# Refining a minibinder against a DUF192 domain-containing protein

Target, a DUF192 domain-containing protein from Kordiimonadales (possibly one domain of it): MAAFFVLSLLTVSGTVRGDAYNTELVVEKADGSKYAFATELALTTAQRNMGMMFRKKIAPNQGMLFIFKDSDFRRFWMRNTYIPLDIIYLKADGSIINIVANAEPRTDTGRPSEGKAKAVFEIAGGRAEELGIKVGDVIRHALLGNMKAAGSAAADNGR

Starting minibinder, 68 residues in three helices: MNEELLRIAIIQNFELGLKDFAEAESKKMQKEIYNFIKMLIKEVKDPELKKELKKEFKKEIKKVKKKE

A model of the two together, with the target as the first chain:
């Protein structure tokens, strides 16, 4: 019953491919190289508050993009979060403000943005260092207005 | 455009929330997920969708309670 209801809603709302609903996000490095992530969205207050809480793992090519209604200084925490995360703060145009690398699980310490953030991108802790993601790079996503809407193609696992 | 993605994301989070609620490893975790689902439903603007999600959540709550 619940599975049938859910399938009906998804079918009416459009096509979803791959795993659960994920959107394409691309990290475009200053040197021109690009890395694709299968990205969940946190668009409401409830979604942003839940974030990555209670997740037991995160794949190297997975992430979560938090989008706020306004640009403001943000403080993210690791409450009820079992896995380490890199917290990447973004301006409205997708440029990186700062990265809080490898945030420690289960800590309530507020980890601040160094400027007014419109969005936040969270990935596996250590992944930003592994790929050399840093200030100067740009996060591209349809909801940031700096990327064309993705087609129905399977996610590229390239680096 | 954003409205369609928001609707899809809400439905996905609701479904994942129901699964996490049923599989919660502690009562504290179960309570946190319950509160998340309640809040998520409150944020739905479409009254028909909100009504359907409330129905599904109530059914899942009864199902989980009977197994405890």
């Amino acid at each position: 019953m619940a599975a049938f209801f859910v399938l009906s809603l998804l079918t009416v709302s459009g096509t979803v491919r791959g795993d659960a609903y994920n959107t394409e996000l691309v990290v475009e490095k200053a040197d021109g190289s690009k890395y694709a992530f299968a990205t969940e969205l946190a668009l409401t207050t409830a979604q942003r508050n839940m974030g990555m809480m209670f997740r037991k793992k995160i794949a190297p090519n997975q992430g979560m993009l938090f989008i706020f209604k306004d640009s403001d200084f943000r403080r993210f925490w690791m409450r009820n979060t079992y896995i380490p995360l890199d917290i990447i703060y973004l301006k409205a145009d997708g440029s990186i403000i700062n990265i809080v690398a490898n945030a420690e699980p289960r800590t309530d310490t507020g980890r601040p943005s160094e400027g007014k953030a419109k969005a936040v991108f969270e990935i596996a802790g250590g992944r930003a260092e592994e790929l050399g993601i840093k200030v100067g790079d740009v996060i591209r996503h349809a909801l940031l207005g700096n990327m064309k809407a993705a087609g129905s193609a399977a996610a590229d696992n390239g680096r | 455009m954003n409205e369609e993605l928001l609707r899809i994301a809400i439905i996905q989070n609701f479904e994942l929330g129901l699964k996490d609620f049923a599989e919660a490893e502690s009562k504290k975790m179960q309570k946190e997920i319950y509160n998340f689902i309640k809040m998520l439903i409150k944020e739905v603007k479409d009254p028909e969708l909100k009504k359907e999600l409330k129905k599904e959540f109530k059914k899942e709550i009864k199902k989980v309670k009977k197994k405890e």

The site centres on the target's stretch from E40 to K56, with Y21, N80, Y82 and L143 around it. On binder helix 1, L5, L6 and I8 rest on target L143, L43 and Y21, respectively, and N13 hydrogen bonds to target Q47. On helix 2, M29, E32 and I33 gather around target F54, F36 and L40 cover target A46, and E43 hydrogen bonds to target T44, T45 and A46.

All structures and binding effects here come from a structure prediction model, not from laboratory measurements. Each round starts from the working design, the best so far, and is compared with it.

## 1. M39A

The predicted effect of M39A, in helix 2, is positive. Methionine only grazes target A46 and N49, and alanine keeps a faint contact with A46 as the binder shifts. Removing a long, little-used side chain may let the helix settle better, though the contacts do not establish this. A39 enters the working design.

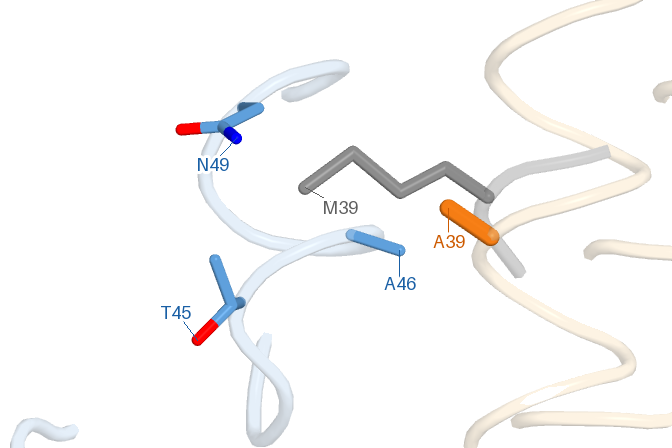
M39A, with the old side chain in gray, the new one in orange, and target T45, A46 and N49 in blue. Each close-up shows one of several predicted models, with close polar atoms joined by dashes; the text counts only contacts that most of the models share.

## 2. A9S

A9S, in helix 1, is predicted to boost binding greatly. In the current pose alanine hardly reaches target Q47, whereas serine hydrogen bonds to it through both backbone and side chain. Binder M1 also gains contact with target L43. The hydroxyl probably helps by giving the glutamine amide a partner while adding little bulk. S9 is kept.

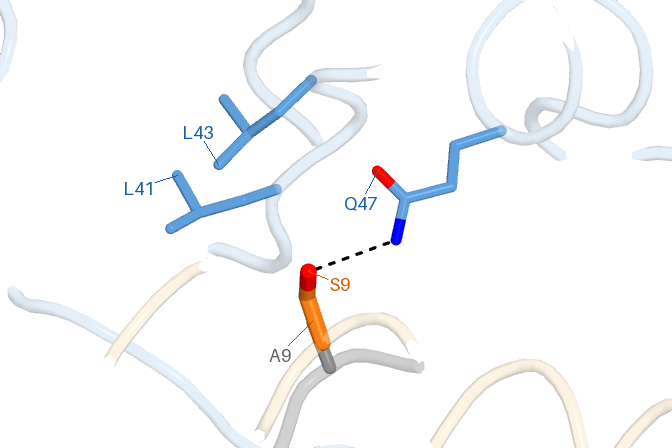
A9S beside target L41, L43 and Q47.

## 3. E15I

With E15I, in helix 1, predicted affinity decreases sharply. Glutamate brushes target V6, L7 and V16, which are all hydrophobic, yet the isoleucine variant cannot be placed on the target with confidence. There are therefore no reliable new contacts to explain the loss. E15 stays.

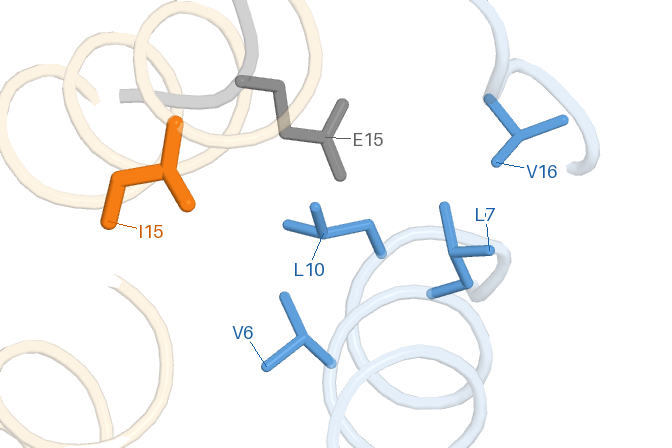
E15I laid onto the earlier design's pose, near target V6, L7, L10 and V16.

## 4. E15K

E15K leaves predicted affinity about the same. Of glutamate's light contacts, lysine retains the one with target V16. Tolerance of a charge reversal suggests that the negative charge itself matters little here. The working design is unchanged.

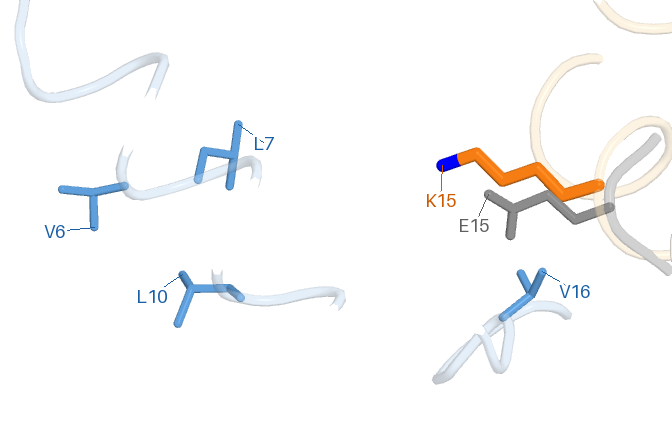
E15K with target V6, L7, L10 and V16.

## 5. E15A

E15A is expected to hurt. Alanine skims target V16 much as lysine does, but the pose moves. Taken together, the replacements at this position suggest a preference for a long, polar side chain of either charge, for reasons the sparse contacts leave open. E15 is retained.

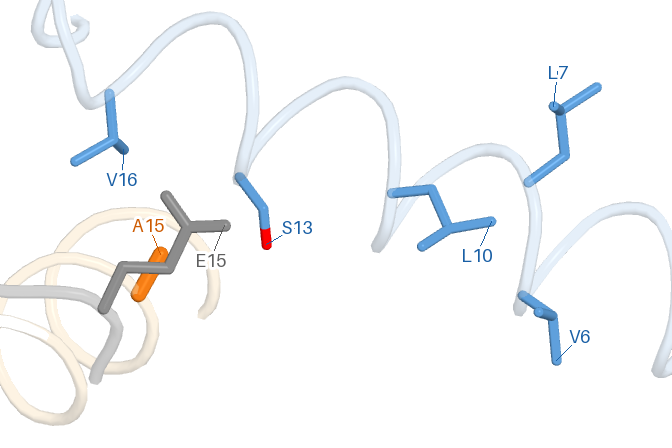
E15A with target V6, L7, L10, S13 and V16.

## 6. I33F/L40K/E56L

The predicted effect of I33F/L40K/E56L is strongly negative. Beforehand, I33 lies against target F54 and L40 against target A46, while E56 in helix 3 has no lasting contact. The variant has no dependable pose. Extra bulk at 33 or a charge at 40 could disturb the packing of helix 2, but the replacements cannot be judged separately. None is kept.

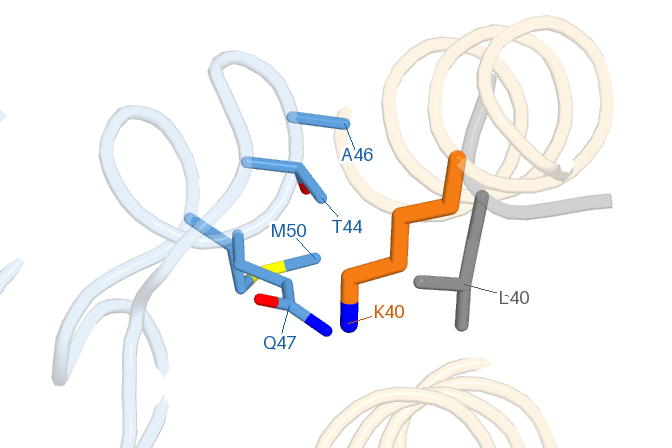
L40K near target T44, A46, Q47 and M50.

## 7. M1I/I8F/L40N

M1I/I8F/L40N is predicted to diminish binding. The binder's first residue lets go of target L43, while F8 still meets target Y21 and N40 still meets target A46. As the pose shifts, binder F36 trades target A46 for N49, M53 and F54. Binder N13 loses its hydrogen bond to target Q47, and E43 its packing against target T44. These losses may outweigh the gains, and the set is dropped.

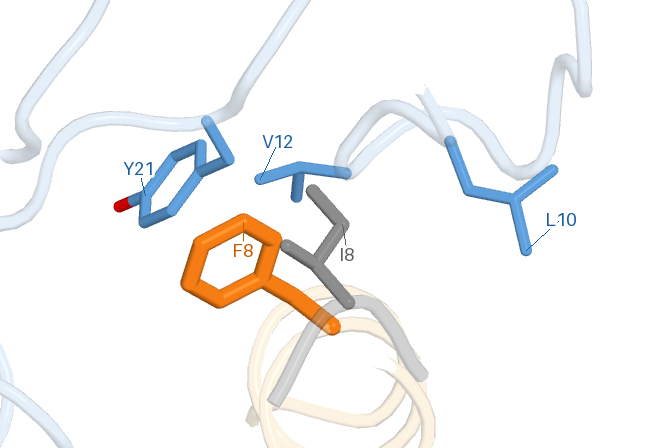
I8F beside target L10, V12 and Y21.

## 8. M1A/F36T/E56A

Predicted affinity decreases steeply with M1A/F36T/E56A. Position 1 again loses target L43, and position 56 remains out of steady contact. F36 spans target A46 and M50, but the smaller threonine holds only M50. Binder E43 also stops packing against target T44, although N13 gains target M50 and M29 gains target Y82. Thinner coverage around A46 is one possible cause. The working design stands.

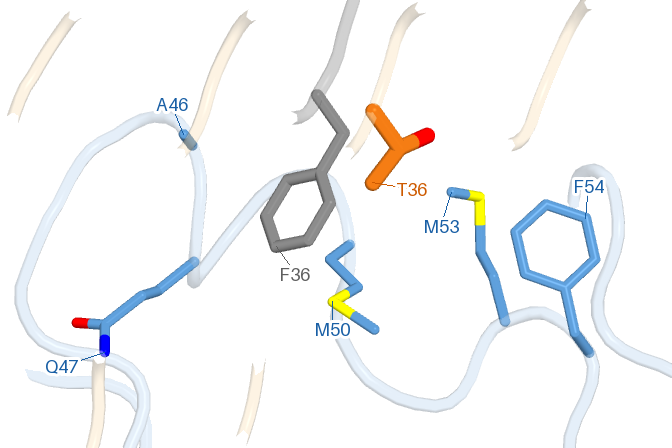
F36T with target A46, Q47, M50, M53 and F54.

## 9. I10A/F36Y/E43K

I10A/F36Y/E43K is expected to hurt badly, and the variant has no trustworthy pose. In the working design, I10 grazes target Q47, F36 covers target A46 and M50, and E43 hydrogen bonds to target T44 and the backbone of T45 and A46. Glutamate suits the exposed backbone NH groups at the start of a helix, and lysine cannot accept their hydrogen bonds. That makes E43K a plausible but unproven cause. All three are discarded.

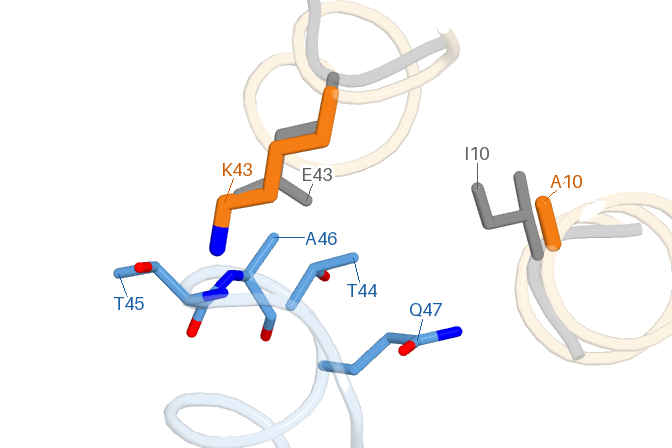
E43K and I10A laid onto the earlier design's pose, with target T44, T45, A46 and Q47.

## 10. L6M

L6M, in helix 1, has a large negative predicted effect. Leucine sits against target L43. Methionine reaches both L43 and T44, and binder I10 also meets T44, but the binder shifts and its E32 loses a hydrogen bond to target N80. The longer side chain may gain local contact at the expense of the overall fit. L6 stays.

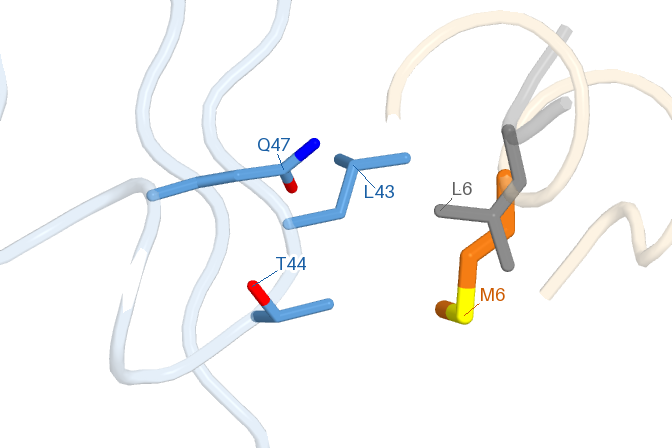
L6M beside target L43, T44 and Q47.

## 11. D20L

Predicted affinity increases with D20L, in helix 1. Aspartate has no stable partner on the target, whereas leucine lies against target F54, which helix 2 already contacts. A nonpolar side chain probably buries more of this aromatic ring than a carboxylate can. L20 joins the working design.

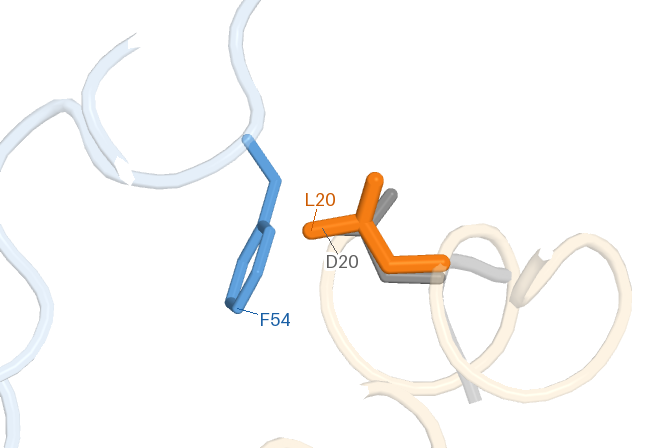
D20L next to target F54.

## 12. E32D

The predicted effect of E32D, in helix 2, is neutral. Both side chains hydrogen bond to target N80, so the shorter carboxylate appears to reach far enough. The working design keeps E32.

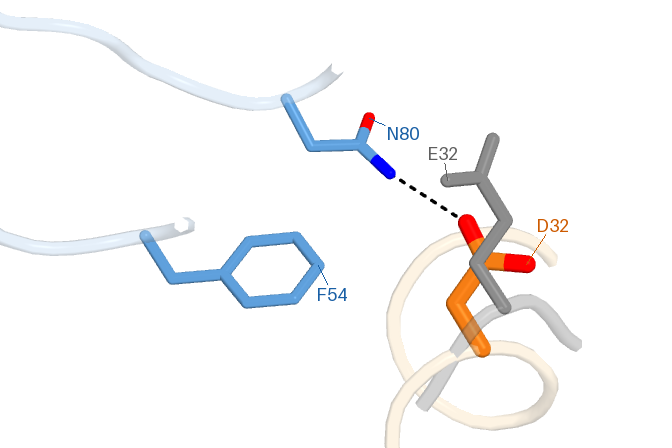
E32D with target F54 and N80.

## 13. L5V

L5V, in helix 1, makes little difference to predicted binding. Leucine nestles against target Y21, L41 and L143, while valine only skims these and L43 in a shifted pose. The contacts do not explain why looser packing costs so little. L5 remains.

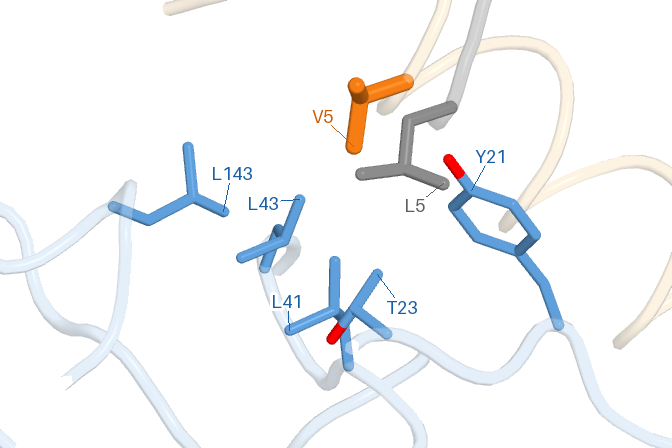
L5V among target Y21, T23, L41, L43 and L143.

## 14. L20N

L20N is predicted to diminish binding severely. Leucine's close contact with target F54 dwindles to a light touch. Asparagine and the original aspartate are similar to leucine in size but polar, and both do worse, which points to hydrophobic burial as the benefit here. L20 is retained.

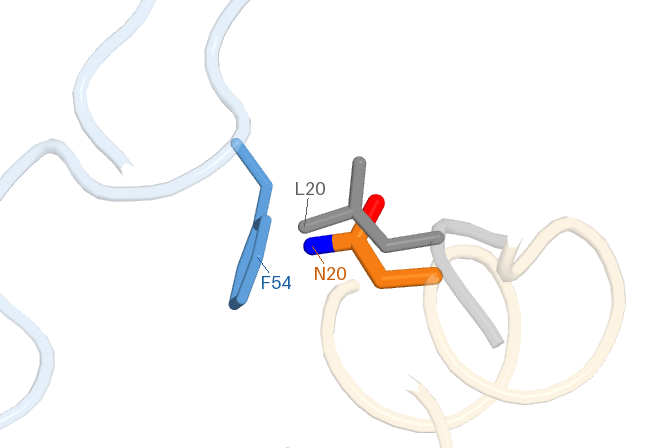
L20N next to target F54.

## 15. M29K

Predicted affinity holds roughly steady with M29K, in helix 2. Lysine leans on target F54 as methionine does, presumably through the hydrocarbon part of its side chain. The replacement is not carried forward.

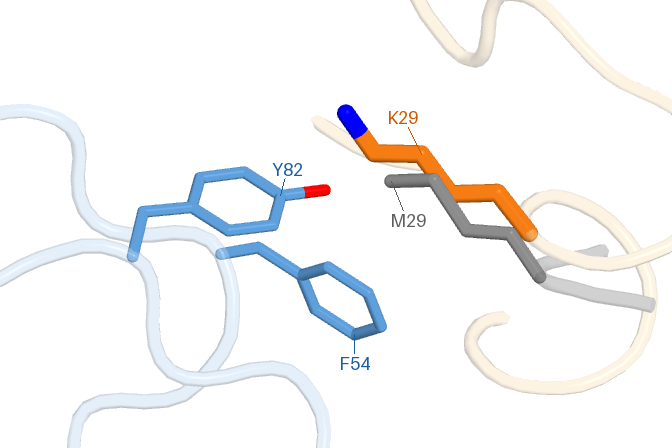
M29K with target F54 and Y82.

## 16. I8Q/M29E/F36H

I8Q/M29E/F36H is expected to help. Each new residue preserves its predecessor's contacts: Q8 with target Y21, E29 with target F54, and H36 with target A46 and M50. E29 adds a hydrogen bond to target Y82. The pose shifts, bringing binder E32 against F54 while E43 loses its packing on target T44. The new bond may contribute, but no replacement can be credited alone. All three are adopted.

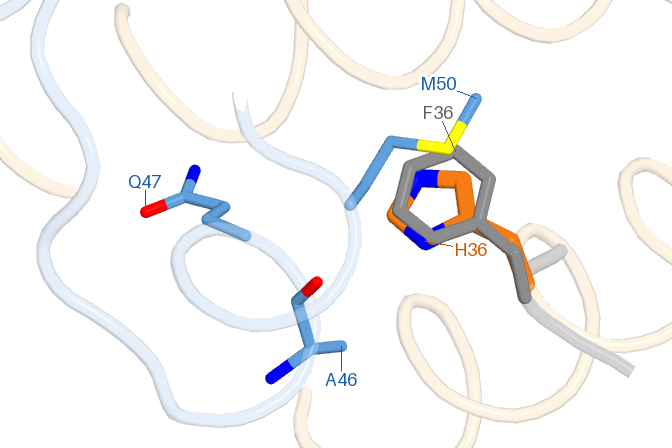
F36H beside target A46, Q47 and M50.

## 17. E4K

E4K, early in helix 1, has no appreciable predicted effect. Neither residue makes a lasting target contact, which probably explains the tolerance. The binder moves and its Q8 leaves target Y21, without evident cost. E4 stays.

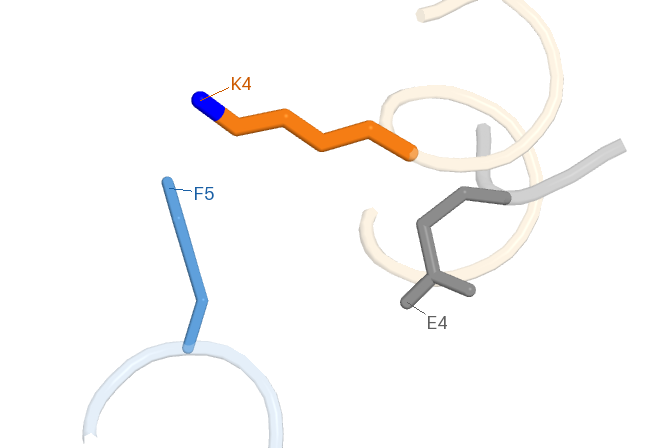
E4K with target F5.

## 18. N13F/L16V/I33V

N13F/L16V/I33V is predicted to boost binding. At this stage N13 rests only on target Q47, whereas phenylalanine reaches target A42, Q47, M50, G51 and M64. V16 and V33 maintain the contacts with target R55 and F54, respectively. In the shifted pose, binder L5 gains target L41, and S9 gains target L41 and L43 but loses its backbone hydrogen bond to Q47. Filling a largely nonpolar pocket with the ring is a plausible explanation, though the valines may share in the gain. The set enters the working design.

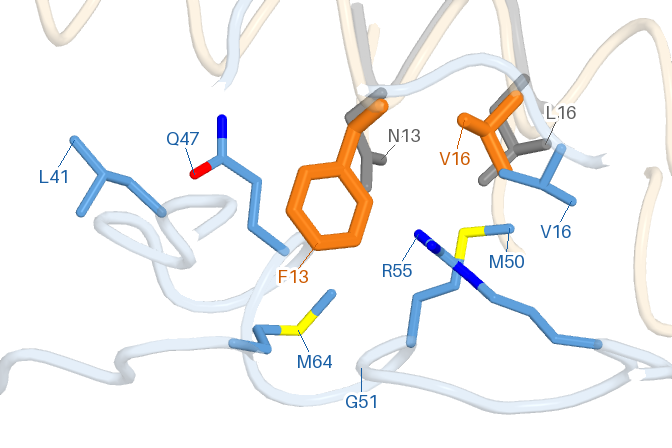
N13F and L16V with target V16, L41, Q47, M50, G51, R55 and M64.

## 19. K19T

With K19T, in helix 1, predicted affinity is essentially unchanged. Lysine lies against target V16, while threonine instead hydrogen bonds to target R17. Binder S9 loses contact with target L43, and H36 with target F54, so gains and losses may cancel. K19 is kept.

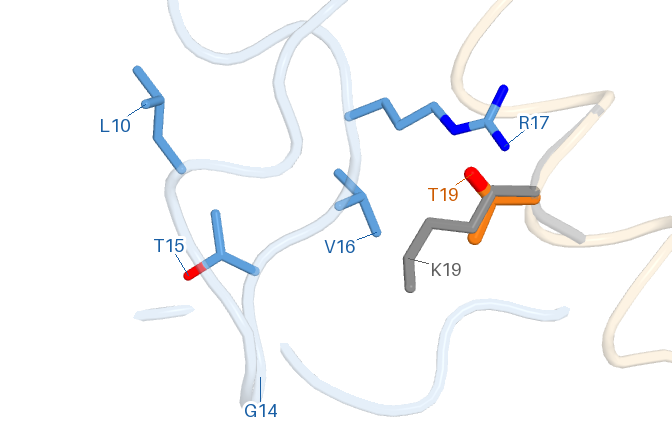
K19T near target L10, G14, T15, V16 and R17.

## The final design

The best design overall comes from round 18 and carries I8Q/A9S/N13F/L16V/D20L/M29E/I33V/F36H/M39A. It is predicted to bind far better than the starting design, and its interface is modelled with confidence.

Final sequence: MNEELLRQSIIQFFEVGLKLFAEAESKKEQKEVYNHIKALIKEVKDPELKKELKKEFKKEIKKVKKKE

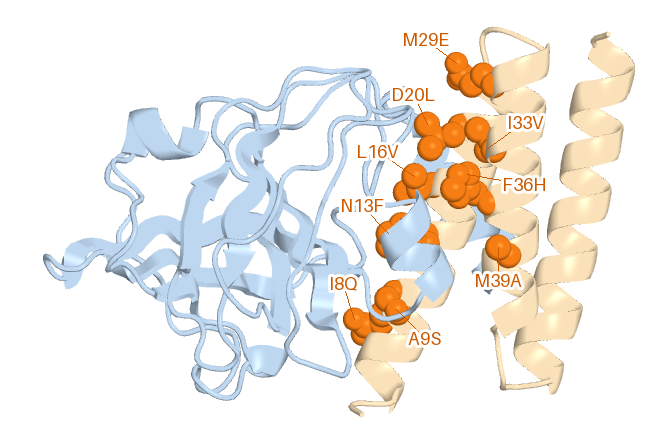
The whole final complex, with the target in pale blue, the binder in pale orange, and side chains that differ from the start as orange spheres.

## What this target wants from a binder

The predictions favor an interface carried by helices 1 and 2. The clearest evidence comes from single replacements, which support a small hydrogen-bonding residue at binder position 9 for target Q47, a hydrophobic one at 20 for target F54, leucine at 6 against target L43, and a small side chain at 39.

Combined replacements give less direct support to an aromatic ring at 13, in the pocket beside target M50 and M64, and to glutamate at 29, reaching target Y82. The favored designs also keep a ring at 36 over target M50, aliphatic residues at 33 and 40 against target F54 and A46, a carboxylate at 32 for target N80, and glutamate at 43 where the target helix begins after T44.

The predictions disfavor short polar residues at 20, methionine at 6, and isoleucine or alanine at 15, where glutamate and lysine do about equally well. Sets containing lysine or asparagine at 40, threonine at 36, or lysine at 43 also fare poorly, although the individual causes are unresolved. Binder positions 4, 5 and 19 tolerate the replacements tried. Added contact at one position is not enough on its own, so each replacement is best judged by what happens across the whole predicted interface.